# Mutating a minibinder against a four-helix bundle protein

The surface covered by this binder lay along neighbouring helices of its target, a four-helix bundle protein from the Bacteroidota/Chlorobiota group. One helix offered arginines and a small hydrophobic patch, while another offered a leucine surrounded by acidic side chains.

Target sequence: MAKYERFEDLPVWQHAIRIGVRIYGLVDSEKLAKDYRAKDQLVGSAISISNNIAEGFEYNRNRQFIRYLEIAKGSAGELRSQHFLLLSAGKIDEEIYQENYLDLVDFSSELKGFVKYLSEFEDRKKKGD

Starting binder, 63 residues: QTLEEMFEEVYEKAKDMELKEAIRMFLKLVNELSEQGYDIAEINETKDKFRKKRREYKKEQKQ

Folding the sequences together gives this model.
Amino acid sequence: MAKYERFEDLPVWQHAIRIGVRIYGLVDSEKLAKDYRAKDQLVGSAISISNNIAEGFEYNRNRQFIRYLEIAKGSAGELRSQHFLLLSAGKIDEEIYQENYLDLVDFSSELKGFVKYLSEFEDRKKKGD
Amino acid sequence: QTLEEMFEEVYEKAKDMELKEAIRMFLKLVNELSEQGYDIAEINETKDKFRKKRREYKKEQKQ
Repeated sequence: MAKYERFEDLPVWQHAIRIGVRIYGLVDSEKLAKDYRAKDQLVGSAISISNNIAEGFEYNRNRQFIRYLEIAKGSAGELRSQHFLLLSAGKIDEEIYQENYLDLVDFSSELKGFVKYLSEFEDRKKKGD
Repeated sequence: QTLEEMFEEVYEKAKDMELKEAIRMFLKLVNELSEQGYDIAEINETKDKFRKKRREYKKEQKQ
């Protein structure tokens, strides 16, 4: 698989940005406008996703990149958990919840596949054949 | 073909689907357009327009 030269070209980074843009729109909604703690948590988790992908890429070492991709995946899980809590508290409706849930599940799966690819590449290098 | 026209085509296929299936179809188009370099904010605005249109259509069907 071709090596990407910039993190902006990574599909997973681009997807993380789309998630972040959607979260910024969500926290401006009427139901969340005054819920400053929820806003901070949602935005913080969203920023963490794209920032960890970018930071991990910039170390230019696959093992370090894998660690940062796993942190980003954890932040996506956090965001998914936060959405269920908000749904349960009546702060977001079912349609918004389902949309973001499905997008986050797809994103987490994409990250898992990318981590697996990088891990298998590193395993082949270690075997030194 | 404009973003509105592309989302309208998906909307016509999705309007009678179950919610999760409709969401999947809209998300597929969002991802494809993002990969082609379309503006993310414009994609989201257009998607939200047709999400609301489907929501209103489903409400009218229940009446």

Nothing here was measured: every structure and every change in binding was a computed prediction. A script chose the mutations, and each mutant was built on and compared with the best design up to that point, called the parent sequence.

In the starting model, the binder used its second and third helices. On helix 2, L19, I23 and L27 lay along the target's acidic helix, R24 formed a salt bridge with target D106, and N31 and S34 hydrogen-bonded to target R18. On helix 3, I40 rested against target V21, while K47, R51 and R55 paired with the acidic cluster of target D93, E95 and E99.

## L27I/R51K

The L27I/R51K mutant was predicted to bind worse, so the starting design remained the parent sequence. On helix 2, L27 had packed against target L102 and D103, and on helix 3, R51 had formed a salt bridge with target E95. Even conservative swaps alter a side chain's shape and reach, but the mutant could not be placed reliably on the target, and neither mutation could be singled out.

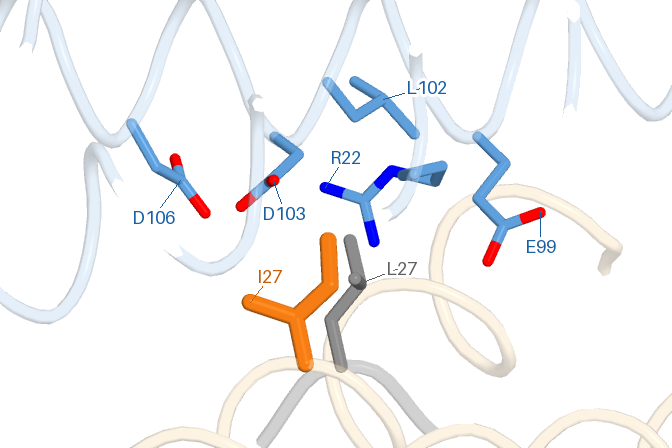
L27I beside target R22, E99, L102, D103 and D106, with the old side chain in gray, the new one in orange and target residues in blue. The close-ups each come from a single predicted structure, whose polar contacts are dashed; the text counts only contacts that most of the models share.

## V30E

V30E was predicted to be beneficial and was carried forward. The valine on helix 2 had only grazed target R18, whereas the glutamate formed salt bridges with both R18 and R22 of the target. Pairing with these arginines probably outweighed the cost of sitting near target E99, another negative charge. Elsewhere, binder R51 gained a salt bridge to target E99, and binder R55 lost its bridge to target D93.

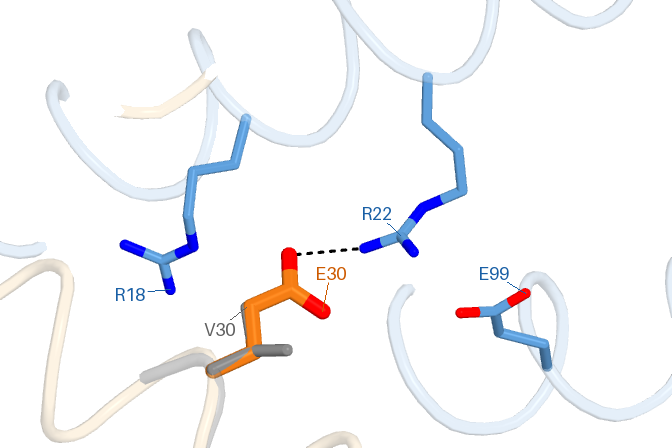
V30E with target R18, R22 and E99.

## L19Y/I40V

Together, L19Y/I40V was predicted to be deleterious, and the pair was dropped. L19 on helix 2 had leaned on target E95, and I40 on helix 3 on target R18 and V21. Tyrosine may have been too bulky or valine too short, but the modelled complex was too uncertain to tell.

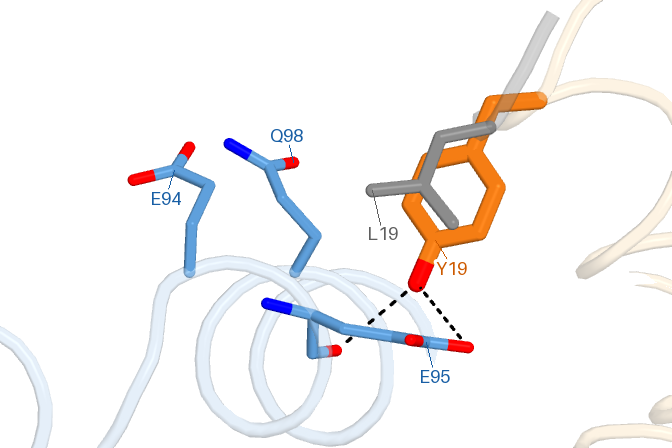
L19Y near target E94, E95 and Q98.

## S34Y/I40R

With S34Y/I40R, the binder was predicted to bind worse, and the parent sequence stayed. S34 on helix 2 had hydrogen-bonded to target R18, which binder I40 also touched. No dependable binding position emerged for the mutant. A large ring may have crowded the serine's site, or the new arginine may have been repelled by those of the target.

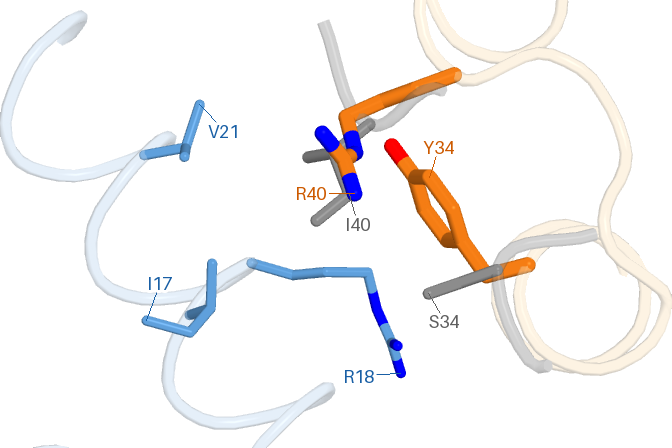
S34Y and I40R with target I17, R18 and V21.

## I23Y/E30G

I23Y/E30G was predicted to bind far worse and was discarded. Both positions were on helix 2, where I23 had nestled against target Q98, E99 and L102, and E30 had bridged target R18 and R22. Glycine cannot form salt bridges and tends to destabilize helices, while tyrosine needs more room than isoleucine. Either could have mattered, and the mutant's placement was too doubtful to separate them.

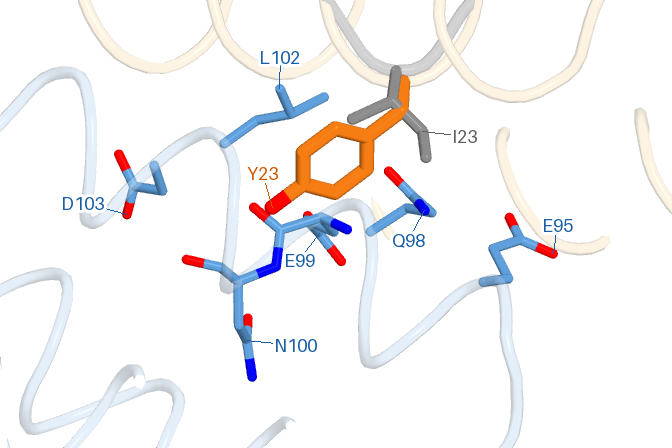
I23Y, with the mutant overlaid on the parent sequence's pose, among target residues including Q98, E99 and L102.

## N44V/K47H

N44V/K47H was predicted to bind far better and became the parent sequence. On helix 3, N44 had hardly reached target V21, but valine packed against target R18, V21 and R22. K47 had paired with target E99 while lying close to the positive charge of target R22. Histidine, which is usually uncharged, hydrogen-bonded to that arginine instead.

The gain plausibly came from nonpolar packing against the target's valine and arginine stems, relief of charge repulsion, or both. The binder also shifted, moving its L19 from target E95 to Q98, E99 and L102. Neither mutation was tried alone, so the credit belonged to the pair.

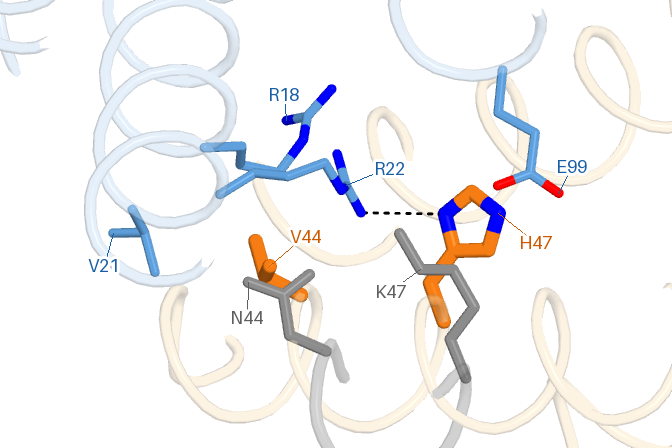
N44V and K47H with target R18, V21, R22 and E99.

## E30D/I40W

The E30D/I40W combination was predicted to be strongly deleterious and was not kept. Aspartate preserved the charge at binder position 30 but lost the salt bridges to target R18 and R22, probably because it is one carbon shorter. At binder position 40, tryptophan lay against target W13, Q14 and R18, where isoleucine had met I17 and R18. Binder H47 also lost its hydrogen bond to target R22. The short acid, the bulky ring or both could have been responsible.

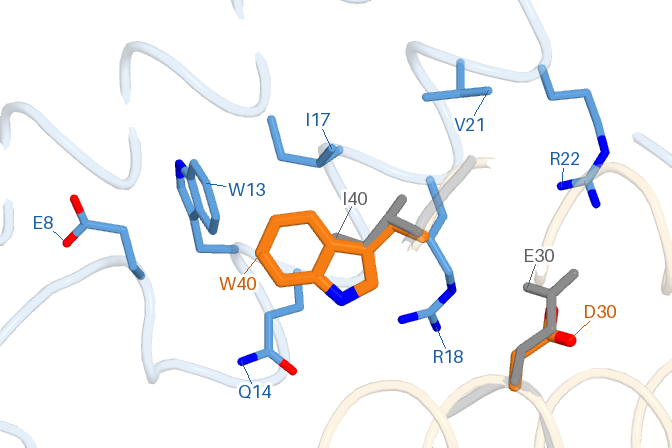
E30D and I40W among target residues including W13, Q14, I17, R18 and R22.

## N31K/R55K

The N31K/R55K mutant was predicted to bind better, and both mutations were carried forward. On helix 2, position 31 traded a hydrogen bond to target R18 for a salt bridge with target E110. On helix 3, position 55 moved its salt bridge from target E99 to D93 in a target loop, while still touching E95. The lysines thus reached acids at opposite ends of the site, which may explain the gain, although binder L19, I23 and L27 also adjusted their packing.

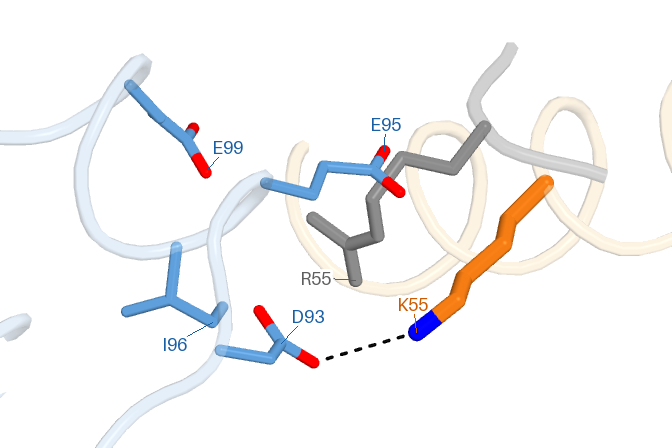
R55K with target D93, E95, I96 and E99.

## K55R/K59R

K55R/K59R was predicted to be neutral, leaving the parent sequence in place. Arginine at binder position 55 kept the salt bridge to target D93 and added one to E95, with no evident benefit. Position 59, farther along helix 3, made no lasting contact as either residue. Both lysine and arginine seemed acceptable at position 55.

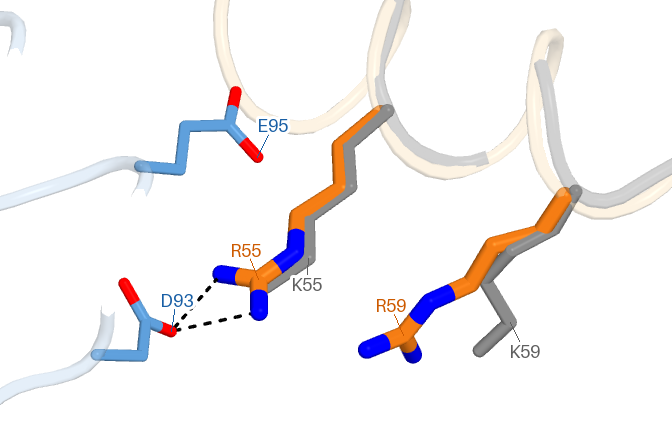
K55R and K59R with target D93 and E95.

## A41V

The A41V mutant was predicted to bind about as well as the parent sequence and was not adopted. Alanine and valine at this helix 3 position both merely brushed target V21, so the extra nonpolar bulk apparently found little to pack against.

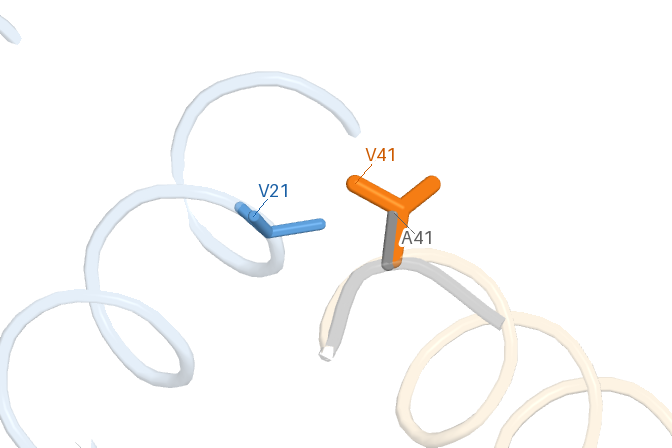
A41V beside target V21.

## D48E/K58R

D48E/K58R was predicted to be neutral and was set aside. Neither helix 3 position had held a steady contact with the target in the parent sequence, and R58 made none either. The longer E48 brought its negative charge near target E99, but any repulsion did not show in the overall result.

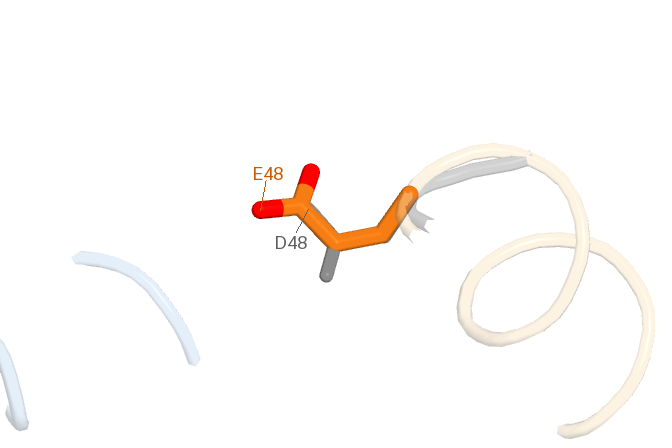
D48E, with no target residue close enough to be drawn.

## K58R/E60A

Predicted binding was about the same with K58R/E60A, so the parent sequence was retained. Both positions lay near the end of helix 3 and did not engage the target before or after, which probably explains why even removing a charge made little difference.

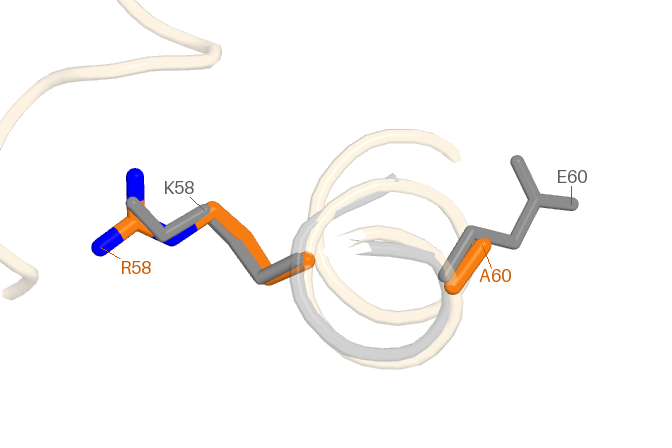
K58R and E60A, with no target residue near enough to appear.

## L19R/I23D

L19R/I23D was predicted to be deleterious and was rejected. On helix 2, L19 had packed against target E95 and Q98, but arginine kept only E95. I23 had covered target Q98, E99 and L102, whereas aspartate touched only E99, setting acid against acid. Binder R51 also ended up near the like charge of target R22. Lost packing and added repulsion probably outweighed a new salt bridge between binder K55 and target E95.

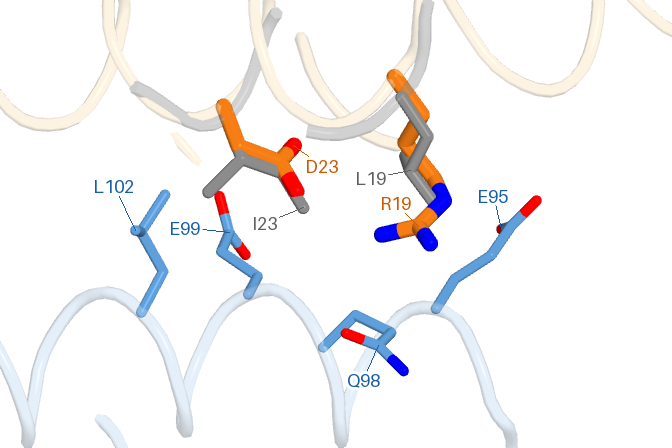
L19R and I23D with target E95, Q98, E99 and L102.

## E30H

On its own, E30H was predicted to be strongly deleterious, and the glutamate stayed. Binder E30 had packed against target R18 and paired with both R18 and R22. The mutant had no trustworthy placement, but a mostly neutral ring would be expected to forfeit those salt bridges.

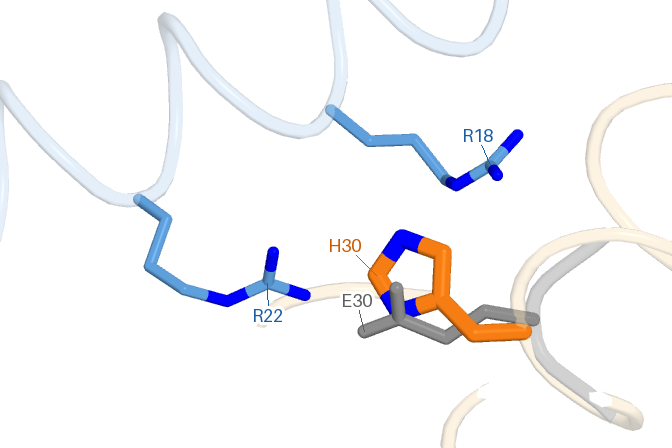
E30H, overlaid on the parent sequence's pose, with target R18 and R22.

## E30L

The E30L mutant was predicted to bind far worse and was discarded. Leucine favors helices and is close to glutamate in size, yet it offers no charge to target R18 and R22. Although the modelled complex was too uncertain to read, the result suggested that filling the space could not replace the carboxylate.

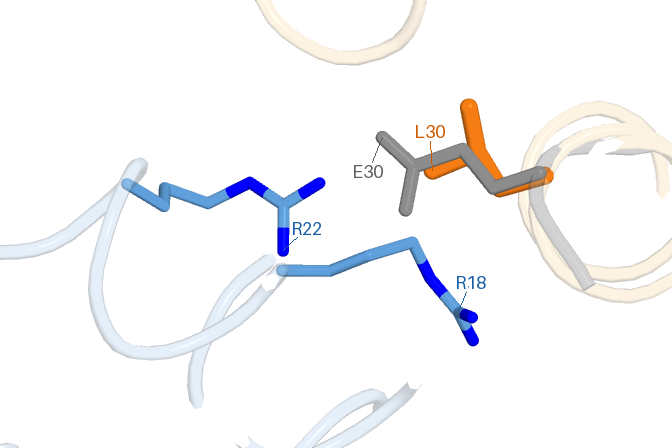
E30L, superimposed on the parent sequence's pose, beside target R18 and R22.

## K31R/I40M

K31R/I40M was predicted to be neutral and was not carried forward. Methionine at binder position 40 met the same target residues as isoleucine, Q14, I17 and R18, as might be expected of a flexible, similarly sized nonpolar side chain. Position 31 lost its salt bridge to target E110 and only skimmed R18, while binder S34 gained a hydrogen bond to target Q14. Either that bridge mattered little or the other changes made up for it.

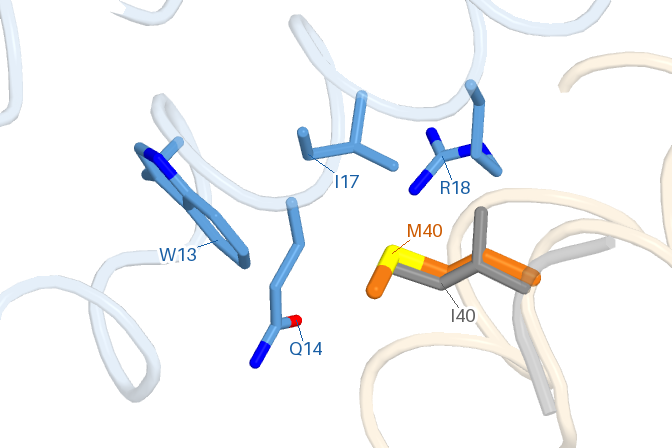
I40M with target W13, Q14, I17 and R18.

## A41V/R51N

With A41V/R51N, the binder was predicted to bind about equally well, and the parent sequence stood. Position 41 still made only glancing contact with target V21. Binder R51 had packed against target E95 and formed a salt bridge with E99, and asparagine replaced these with a hydrogen bond to E99. An uncharged polar contact appeared to be enough there.

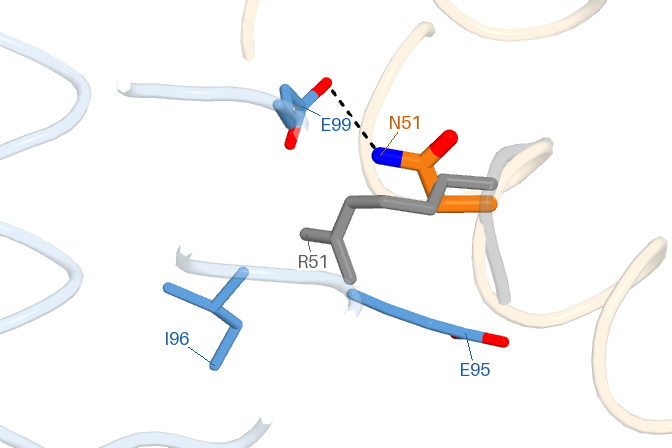
R51N with target E95, I96 and E99.

## The final design: V30E/N31K/N44V/K47H/R55K

The best design combined V30E, N44V/K47H and N31K/R55K. It was predicted to bind far better than the starting binder, and its interface was modelled with confidence.

Final sequence: QTLEEMFEEVYEKAKDMELKEAIRMFLKLEKELSEQGYDIAEIVETHDKFRKKRKEYKKEQKQ

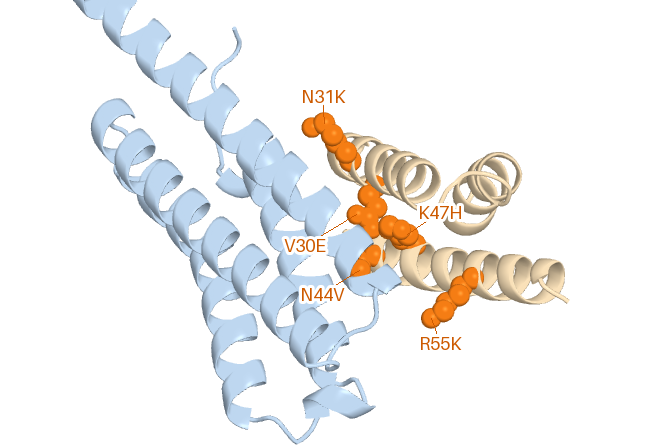
The whole final complex, with the target in pale blue, the binder in pale orange and the side chains that differ from the start as orange spheres.

## What this target wants from a binder

The predictions most clearly favored glutamate at binder position 30, with the charge and reach to pair with target R18 and R22. It did better than valine, histidine and leucine in single mutations, and the double mutants carrying glycine or aspartate there fared far worse.

Around those arginines, the predictions favored binder V44 and H47, introduced together. The valine packed against target R18, V21 and R22, and in the final model the histidine hydrogen-bonded to target E99. A medium-sized nonpolar residue, isoleucine or methionine, suited binder position 40 against target Q14, I17 and R18, while the binder's small S34 hydrogen-bonded to R18.

Along the target's acidic helix, the favored designs kept binder L19, I23 and L27 as an aliphatic strip over target L102 and the stems of nearby polar residues. At the edges, binder K31 and K55, also introduced together, reached target E110 and D93. Mutants with arginine at either position did about as well, as did one with asparagine at binder position 51, facing target E99. The changes tried at binder positions 41, 48 and 58 to 60 made little difference.

Above all, the predictions argued against replacing binder E30. More tentatively, since the evidence came from double mutants, they disfavored large aromatics at binder positions 19, 23, 34 and 40, and charged residues in place of the nonpolar side chains at 19, 23 and 40.